Reading an antibody interface on LAMTOR5, one substitution at a time

The target is late endosomal/lysosomal adaptor and MAPK and MTOR activator 5 from Aphidomorpha, possibly one domain of it: MEQSVLDEVSQLQSEHNVVGVLVSDNRGLCIFSSGGVKSDVSGHITFIANHISKLDTNEPYPTIVLKSDNKSCLIKGCENSCVSVLYENKQ
The starting antibody Fv, with heavy-chain residues marked H:, light-chain residues marked L:, and each chain numbered sequentially: VH: EVQLVESGGGLVQPDGSLRLSCAVSGYSSSSLFEINWIRQTPGKGLEWVASVANIGLKLYNPSVKGRITISRDGSKNTFYLQMNSLRAEDTAVYYCAKTDGTSDKTLMDVWGQGTLVTVSS VL: DIQLTQSPSSLSASVGDRVTITCRASKSVSDNGDNYLNWYQQKPGRAPKLLIYAASNLQSGVPSRFSGSGSGTDFTLTISSLQPEDFATYYCQQTYSWPLTFGQGTKVEIK

The two are predicted to dock like this:
């Protein structure tokens, strides 16, 4: 796991209430989870990241943000893993 | 039979620095976990200070950000809490506690014995 | 930050009594049927000890007289028949979001 991606999670915490952090491998298996997230979603997250990476071959690891009214999920892939952060939106 | 042992506490002057250590034993090198630093004062009770996962993820309580850094010795199962610019309100017993990072359970099932930090005025 | 408020702050009870401690969160610590709330016991001079995790699950080695219930913002720790060794302070903790937070504690004294 690249430290630069983990540093982005730490930065996100300074701006938002982080609810959960989840790390999955390239097969979709959860290798780390903490907080208010369930590990069984790791396959879905990896599927989303893999498909979005195909949209632009010049940007193979885009930052993906899924937004809802109250929460957002940031997804960032690396070659062998995917980091996901669930956080509360600012009001 | 995971065990955690804190060390490095003591008396320190205001604006001083101190490094606490949490030595972890009895844990498989292939297992993922988090080490949490929790401090306790007579008036404020238990306060989460910072966490570091052995994958490198670090999280901090906003109340200590900028003054406290958590880290890991990559060649040993020792985790550090570096505290700078210490103030009287940092006087506390500091515990380290383990969370199992391979399950959906975020719980602190193993705690050390605590180490006292006193910041004298 | 999610604040946890315990009630009462202290209580005195006799051996054999049923003791109930509540923990109220400033916002929900539950999601999709999962409750991100733990209970700890702490005796003087010692580190906290995990009793209950995920609101209602008894940690291994903890006597069955301890139980937990609740969801959302309201949680309860119950000791069905208080024993002399249960003299301690009890804390709830939420693990739903960072910063992780603890209740202020409930001191249980044996009459």
């Amino acid at each position: 796991m690249e430290q630069s991606v983990l540093d982005e999670v730490s930065q996100l915490q300074s701006e938002h209430n982080v609810v959960g952090v989840l790390v999955s491998d390239n097969r979709g298996l959860c290798i780390f989870s903490s907080g208010g997230v369930k590990s069984d979603v790791s396959g879905h997250i990896t599927f989303i990241a893999n498909h979005i990476s195909k949209l632009d071959t010049n940007e193979p690891y885009p930052t993906i943000v899924l937004k809802s009214d109250n929460k957002s999920c940031l997804i960032k892939g690396c070659e062998n893993s995917c980091v996901s952060v669930l956080y509360e939106n600012k009001q | 039979e995971v065990q955690l042992v804190e060390s490095g506490g003591g008396l320190v002057q205001p604006d001083g620095s101190l490094r606490l250590s949490c030595a972890v034993s009895g844990y498989s090198s292939s297992s993922l976990f988090e080490i949490n630093w929790i401090r306790q004062t007579p008036g404020k009770g238990l306060e989460w200070v910072a966490s570091v996962a052995n994958i490198g993820l670090k999280l901090y309580n906003p109340s200590v950000k900028g003054r406290i850094t958590i880290s890991r010795d990559g060649s040993k199962n020792t985790f550090y809490l570096q505290m700078n610019s210490l103030r009287a309100e940092d006087t506390a017993v500091y515990y380290c506690a383990k969370t199992d990072g391979t399950s959906d359970k975020t719980l602190m099932d193993v705690w050390g014995q605590g180490t006292l930090v006193t910041v004298s005025s | 930050d999610i604040q946890l408020t315990q009630s009462p702050s202290s209580l005195s009870a006799s051996v054999g009594d049923r003791v109930t401690i509540t923990c109220r969160a400033s916002k929900s610590v539950s999601d999709n049927g999962d409750n991100y709330l733990n209970w700890y016991q702490q005796k003087p001079g010692r580190a906290p000890k995990l009793l209950i995790y995920a609101a209602s699950n008894l940690q291994s080695g903890v006597p069955s007289r301890f139980s937990g219930s609740g969801s959302g913002t309201d949680f309860t720790l119950t000791i069905s028949s208080l024993q002399p060794e249960d003299f301690a302070t009890y804390y709830c903790q939420q693990t739903y979001s960072w910063p992780l937070t603890f209740g202020q504690g409930t001191k249980v004294e044996i009459k």
Every structure and binding effect described here is computed, and none has been measured in a laboratory.

Problem: H:Gly101, in CDR-H3, pairs backbone to backbone with target Ser33. L:Asp34, in CDR-L1, forms a salt bridge with target Lys38. What happens with H:G101L and L:D34Q together?

Solution: Predicted affinity falls sharply, and the starting design remains the incumbent. The model cannot place the variant reliably, so its new contacts are unreadable. Glutamine carries no charge and cannot keep the salt bridge, which may contribute, but the two substitutions are not separated.

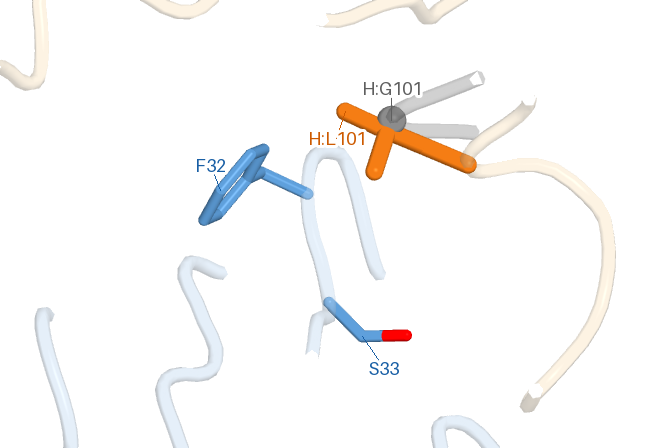
Close-up of H:G101L with target Phe32 and Ser33; the old side chain is gray, the new one orange and the target's residues blue. Dashes in these pictures mark polar contacts in a single prediction; the text counts only contacts that most of the models share.

Problem: H:Leu59, in CDR-H2, lies against target Gln13. Does a larger aromatic side chain, H:L59F, suit this spot?

Solution: Predicted affinity rises, and the variant becomes the incumbent. H:Phe59 still covers Gln13 and now also reaches target Val21. The broader hydrophobic surface probably helps, and here a single substitution accounts for the change.

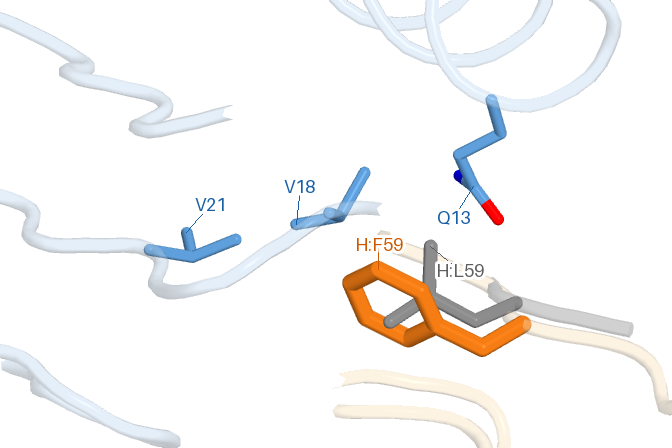
Close-up of H:L59F with target Gln13, Val18 and Val21.

Problem: L:Tyr96, in CDR-L3, lies against target Val19 and Gly36, pairs with the Gly36 backbone and hydrogen-bonds to Lys71. In CDR-H2, H:Gly56 and H:Tyr60 only graze Leu6 and Gln13. What do H:G56T, H:Y60P and L:Y96K do together?

Solution: Predicted affinity drops a long way, and the incumbent stays. No dependable placement emerges, so the replacement contacts are unknown. A lysine at L:96 would bring a positive charge towards the positive Lys71, a likely handicap, though the other two substitutions may share the blame.

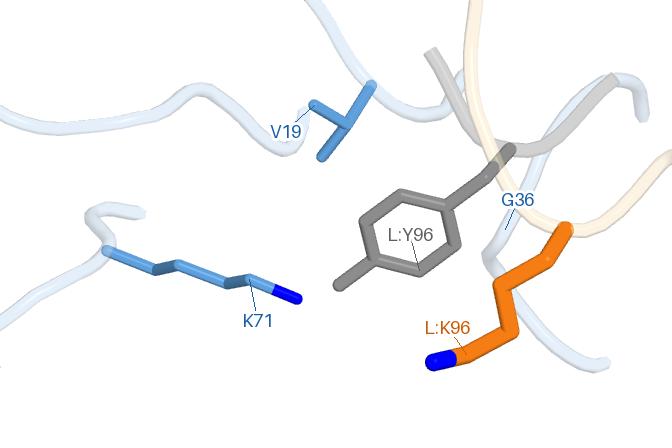
Close-up of L:Y96K with target Val19, Gly36 and Lys71.

Problem: H:Leu57, in CDR-H2, touches target Leu6, Val9 and Val21, beside H:Phe59 on Gln13 and Val21. L:Pro99, in CDR-L3, sits near Asn17. Can H:L57Y, H:F59H and L:P99R improve on this?

Solution: They do not: predicted affinity falls and the incumbent is kept. H:Tyr57 spreads further, adding Met1, Val23, Phe32 and Val83, and the L:Arg99 side chain hydrogen-bonds to the Gln13 backbone. H:His59, however, merely brushes Gln13 and loses Val21. Giving up phenylalanine's hydrophobic surface may outweigh the gains, but the trial cannot isolate it.

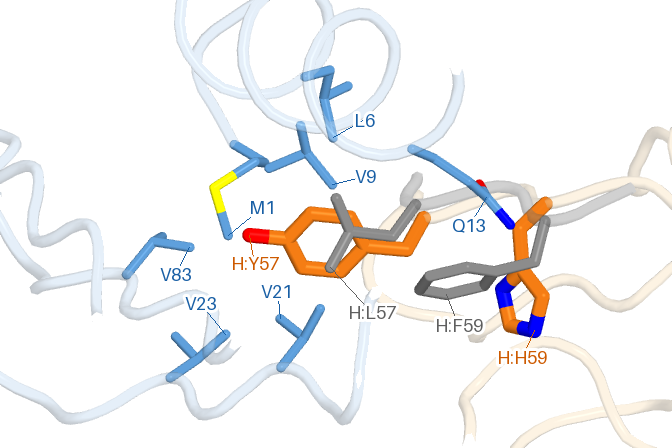
Close-up of H:L57Y and H:F59H with target Met1, Leu6, Val9, Gln13, Val21, Val23 and Val83.

Problem: L:Trp98, in CDR-L3, pairs with the Val18 backbone and spreads over Val18, Val19, Gly20, Ser34 and Gly35. H:Leu32, in CDR-H1, meets Ile31 and Phe32, while H:Ile55, in CDR-H2, meets Met1 and Phe32. How does the combination H:L32F, H:I55V and L:W98Y fare?

Solution: Predicted affinity rises, and all three substitutions carry forward. L:Tyr98 keeps the backbone pairing and its contact with Val18, gives up the wider spread and gains a hydrogen bond to Ser34. H:Phe32 keeps only Ile31; H:Val55 keeps both of its neighbors. A smaller aromatic ring may simply fit better at L:98, but no single substitution can claim the gain.

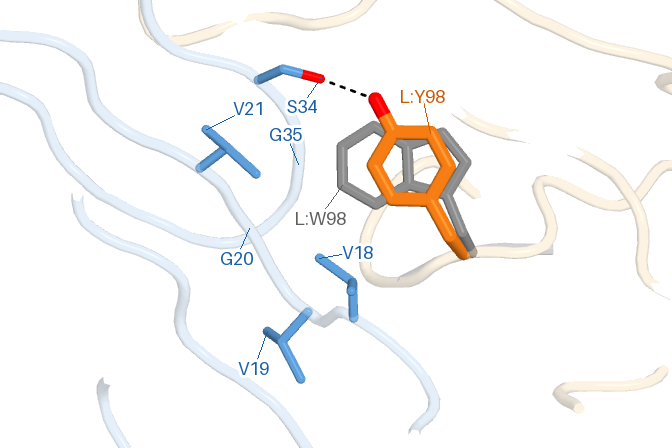
Close-up of L:W98Y with target Val18, Val19, Gly20, Val21, Ser34 and Gly35.

Problem: H:Gly56 lies at the edge near target Leu6, and L:Thr95, in CDR-L3, near Gly35 and Gly36. Is there room for H:G56F and L:T95H?

Solution: Predicted affinity falls steeply, so the incumbent holds. Both new side chains make the same marginal contacts as before. The one listed loss is the backbone pairing between H:Gly101 and target Ser33, which hardly explains so large a drop.

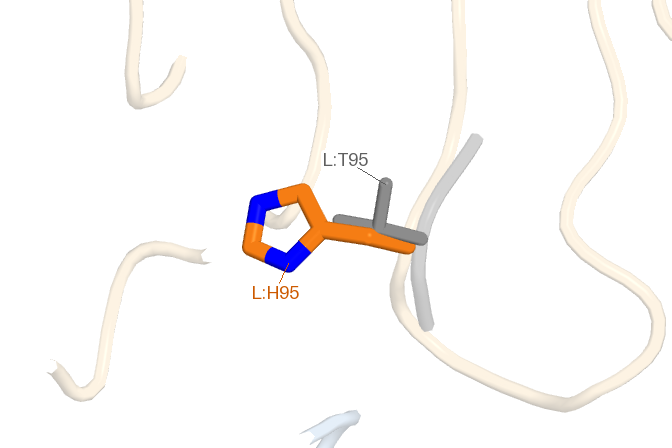
Close-up of L:T95H, with no target residue close enough to be drawn.

Problem: The side chain of H:Thr106, in CDR-H3, hydrogen-bonds to the Gly35 backbone, and L:Tyr96 hydrogen-bonds to Lys71. What follows from H:G56A, H:T106M and L:Y96F?

Solution: Predicted affinity falls sharply, and the incumbent is unchanged. The variant has no reliable modelled placement. Methionine and phenylalanine both lack the hydroxyl of the residue they replace, so loss of polar contacts is a plausible cause; which substitution matters most is unresolved.

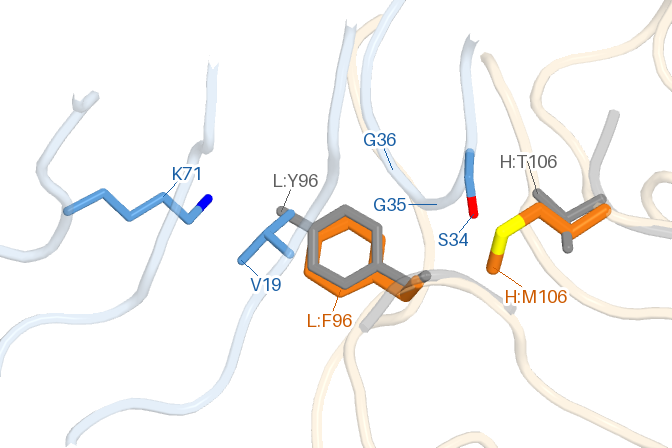
Close-up of L:Y96F and H:T106M, with the variant laid onto the earlier design's pose, and target Val19, Ser34, Gly35, Gly36 and Lys71.

Problem: L:Tyr96 combines an aromatic ring with a hydroxyl beside target Val19, Gly36 and Lys71. Can a purely aliphatic side chain, L:Y96L, stand in for it?

Solution: No; predicted affinity again falls sharply, and the incumbent stays. The model loses a dependable placement. With only one substitution made, the effect belongs to this position. Leucine offers neither the ring nor the hydroxyl, which probably explains the loss.

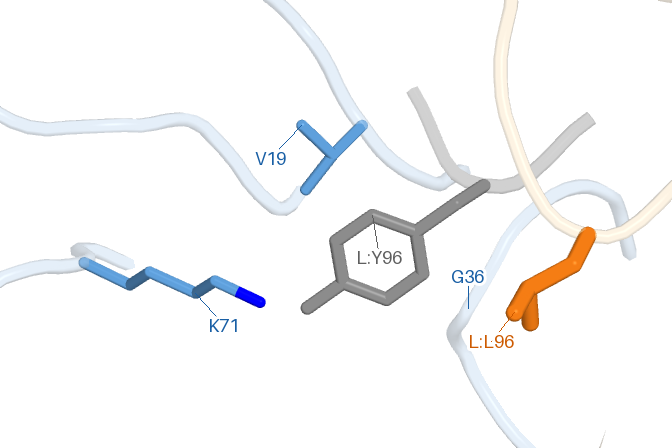
Close-up of L:Y96L with target Val19, Gly36 and Lys71.

Problem: H:Glu34, in CDR-H1, rests on target Phe32, and H:Gly101 pairs with the Ser33 backbone. What do H:E34I and H:G101T change?

Solution: Predicted affinity falls, and neither substitution is kept. H:Ile34 retains Phe32. H:Thr101 also touches Phe32, but the backbone pairing with Ser33 disappears. That lost hydrogen bond may matter, although the two substitutions cannot be told apart.

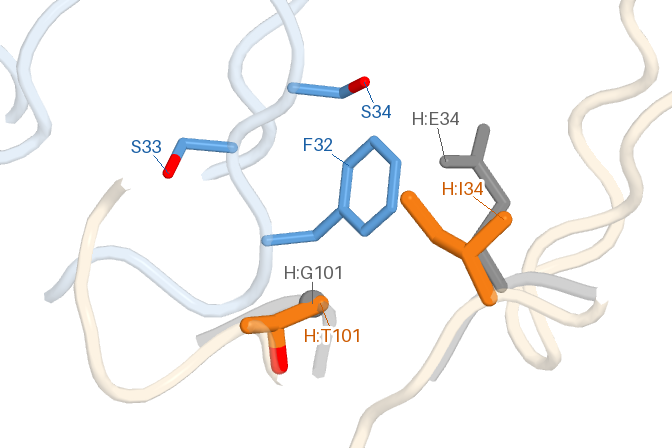
Close-up of H:G101T and H:E34I with target Phe32, Ser33 and Ser34.

Problem: In the incumbent, H:Leu57 contacts target Met1, Leu6, Val9 and Phe32. How does H:L57Y behave when joined by L:Y96M?

Solution: Predicted affinity falls, and the incumbent remains. H:Tyr57 gains Val21 but loses Met1 and Phe32, while H:Ala53 and H:Val55 also come away from Phe32. L:Met96 keeps its backbone pairing with Gly36 but loses Val19 and the hydrogen bond to Lys71. Methionine's lack of a polar hydroxyl is one likely cost, with the share of each substitution unknown.

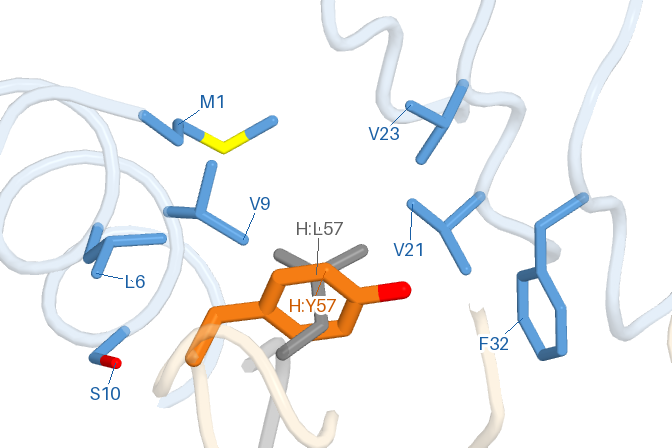
Close-up of H:L57Y with target Met1, Leu6, Val9, Ser10, Val21, Val23 and Phe32.

Problem: H:Phe59 covers target Gln13 and Val21, L:Tyr36, in CDR-L1, covers Gly35 and Gly36, and L:Ser97, in CDR-L3, touches Val19. What is the effect of H:F59S, L:Y36D and L:S97N?

Solution: Predicted affinity falls sharply, and the incumbent is retained. The variant's placement is too uncertain to read. Two aromatic rings are exchanged for small or charged side chains, which probably weakens the hydrophobic contact, but the three effects remain tangled.

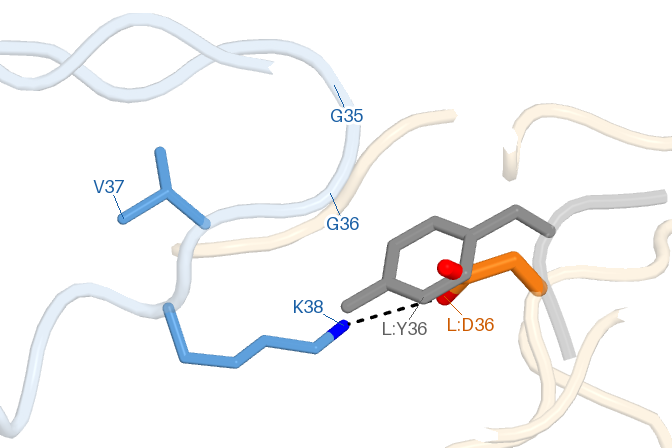
Close-up of L:Y36D with target Gly35, Gly36, Val37 and Lys38.

Problem: L:Tyr98 hydrogen-bonds to target Ser34, and H:Glu34 lies on Phe32. Do H:E34Q and L:Y98F alter the balance?

Solution: Predicted affinity is about the same, so the incumbent stands. H:Gln34 keeps Phe32 and gains a hydrogen bond to Ser34. L:Phe98 keeps Val18 and rests on Ser34 instead of hydrogen-bonding to it. The retained aromatic ring may be enough at L:98, though one substitution could be masking the other.

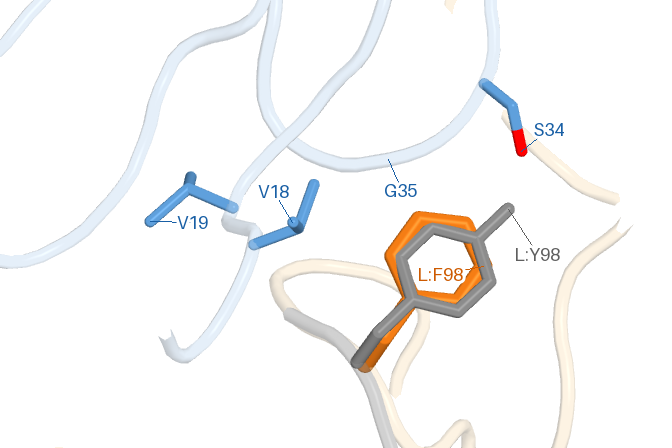
Close-up of L:Y98F with target Val18, Val19, Ser34 and Gly35.

Problem: H:Lys105, in CDR-H3, has no steady target contact, and L:Asp31, in CDR-L1, sits at the margin near Gly36. What do H:K105Y and L:D31L bring?

Solution: Predicted affinity rises, and both substitutions join the incumbent. H:Tyr105 now lies against target Lys38, and L:Leu31 reaches lightly towards Gly36, Lys71 and Leu86. Removing a positive charge from the neighborhood of Lys38 may help, but the gain belongs to the pair.

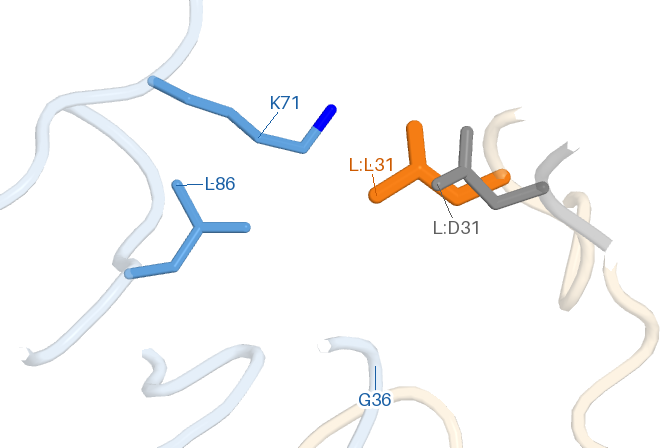
Close-up of L:D31L with target Gly36, Lys71 and Leu86.

Problem: H:Tyr105 and L:Tyr98 are both aromatic, one on target Lys38 and the other on Val18 and Ser34. Can H:Y105I and L:Y98I, alongside L:T95N, replace them?

Solution: Predicted affinity falls, and the incumbent is kept. H:Ile105 loses Lys38. L:Ile98 keeps Val18 and its backbone pairing but not the hydrogen bond to Ser34. H:Leu57 and H:Phe59 also lose Phe32. The missing aromatic rings are a reasonable suspect, without proof of which counts more.

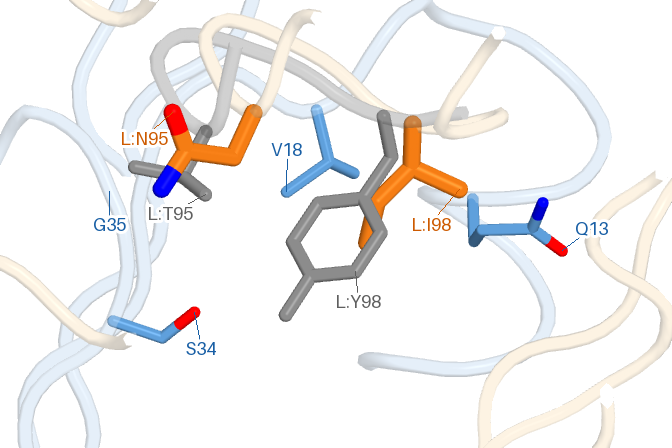
Close-up of L:Y98I and L:T95N with target Gln13, Val18, Ser34 and Gly35.

Problem: H:Ser103, in CDR-H3, uses its backbone to hydrogen-bond to target Ser33. H:Leu107 in the same loop and L:Leu100 in CDR-L3 have no steady target contact. How do H:S103G, H:L107S and L:L100F perform?

Solution: Predicted affinity rises, and the trio is carried forward. H:Gly103 preserves its hydrogen bond, as a backbone contact does not need the serine side chain. H:Ser107 still touches nothing steadily, and L:Phe100 grazes Ser34 and Gly35. H:Glu34 regains a hydrogen bond to Ser34 and H:Val55 adds Ile31, while H:Gly101 loses its pairing with Ser33. The contacts do not show which substitution drives the gain.

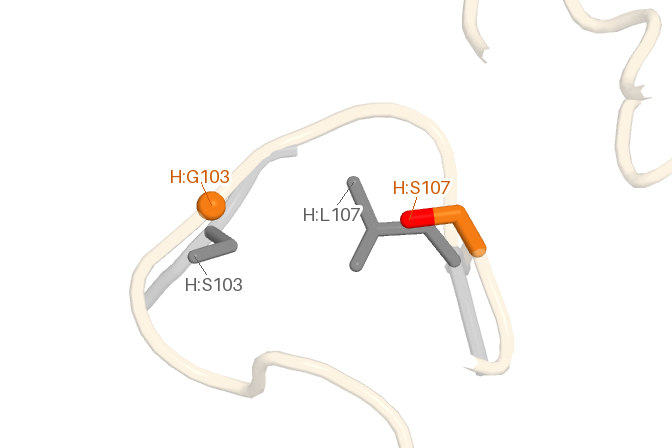
Close-up of H:S103G and H:L107S, with no target residue close enough to be drawn.

Problem: H:Gly101 now has no steady target contact. Can H:G101R add some while L:Y96N changes the light chain?

Solution: Predicted affinity falls sharply, and the incumbent stays. H:Arg101 gains plenty: hydrogen bonds to Ser33 and to the backbones of Ser33, Gly35 and Val37. L:Asn96 keeps only the backbone pairing with Gly36, losing Val19 and Lys71. Loss of the aromatic ring probably outweighs the new polar contacts, though arginine may also do harm.

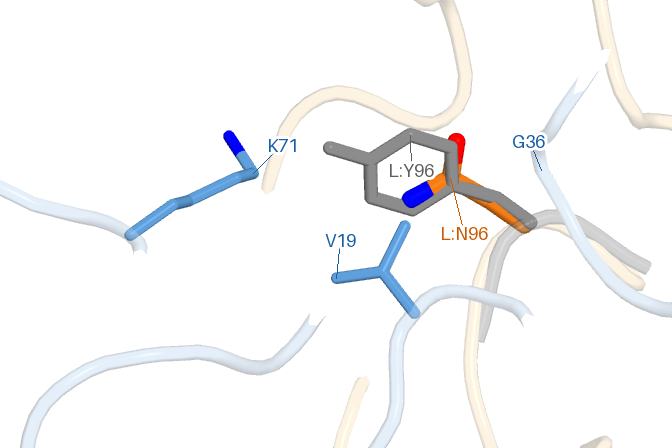
Close-up of L:Y96N with target Val19, Gly36 and Lys71.

Problem: The side chain of H:Asp104, in CDR-H3, contacts target Lys38 and hydrogen-bonds to Ser39 and its backbone. What happens with H:D104S and L:Y96N?

Solution: Predicted affinity falls sharply, and both substitutions are dropped. H:Ser104 only skims Val37 and Ser39, and L:Asn96 again keeps just its backbone pairing. The salt bridge between L:Lys27 and target Glu88 is lost too. Serine lacks aspartate's negative charge, a probable disadvantage beside Lys38, but the trial does not separate it from the change at L:96.

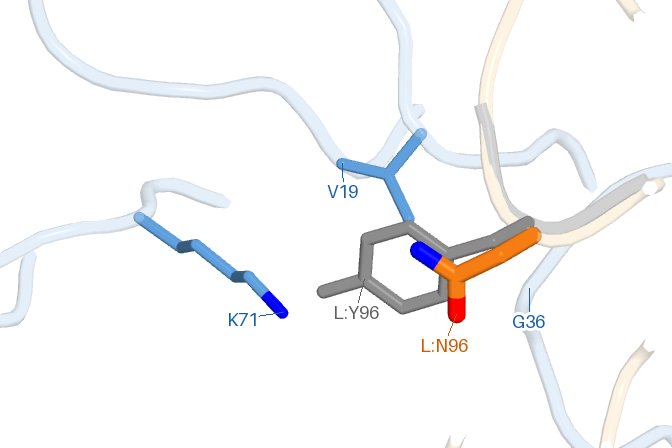
Close-up of L:Y96N, here paired with H:D104S, with target Val19, Gly36 and Lys71.

The overall best is therefore the incumbent that carries H:S103G, H:L107S and L:L100F on top of the earlier gains, with predicted affinity far above the start: VH: EVQLVESGGGLVQPDGSLRLSCAVSGYSSSSFFEINWIRQTPGKGLEWVASVANVGLKFYNPSVKGRITISRDGSKNTFYLQMNSLRAEDTAVYYCAKTDGTGDYTSMDVWGQGTLVTVSS VL: DIQLTQSPSSLSASVGDRVTITCRASKSVSLNGDNYLNWYQQKPGRAPKLLIYAASNLQSGVPSRFSGSGSGTDFTLTISSLQPEDFATYYCQQTYSYPFTFGQGTKVEIK

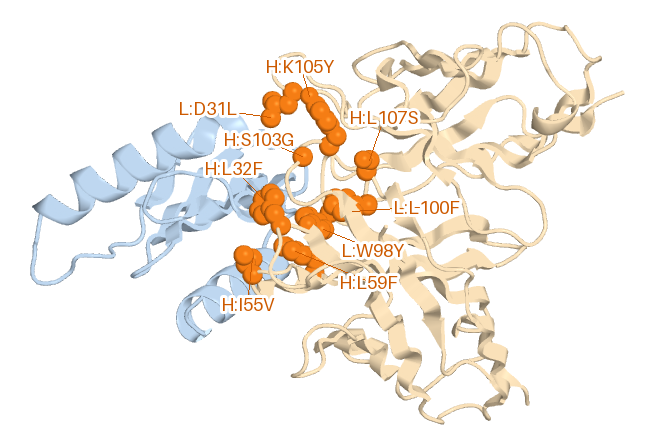
The whole final complex, with the target pale blue, the binder pale orange and the side chains that differ from the start shown as orange spheres.

What does this target want from a binder? The predictions favor keeping tyrosine at L:96, where it meets Val19, Gly36 and Lys71. Lysine, phenylalanine, leucine, methionine and asparagine all accompany losses, and leucine does so alone. They also favor phenylalanine at H:59 over Gln13 and Val21: it beats leucine on its own, while histidine and serine appear only in losing combinations.

Other preferences are less certain because substitutions came together. At L:98, tyrosine or phenylalanine looks preferable to tryptophan or isoleucine. At H:57, leucine appears safer than tyrosine, and at H:105, tyrosine looks better than lysine or isoleucine. Near the positive Lys38, acidic side chains at H:104 and L:34 make sensible partners. Glycine at H:56 and H:101 is the cautious choice, since every replacement tried there belongs to a losing variant.

The predictions advise against trading the ring at L:96 for new contacts elsewhere, and against counting contacts as a guide: some variants gain many and still fall.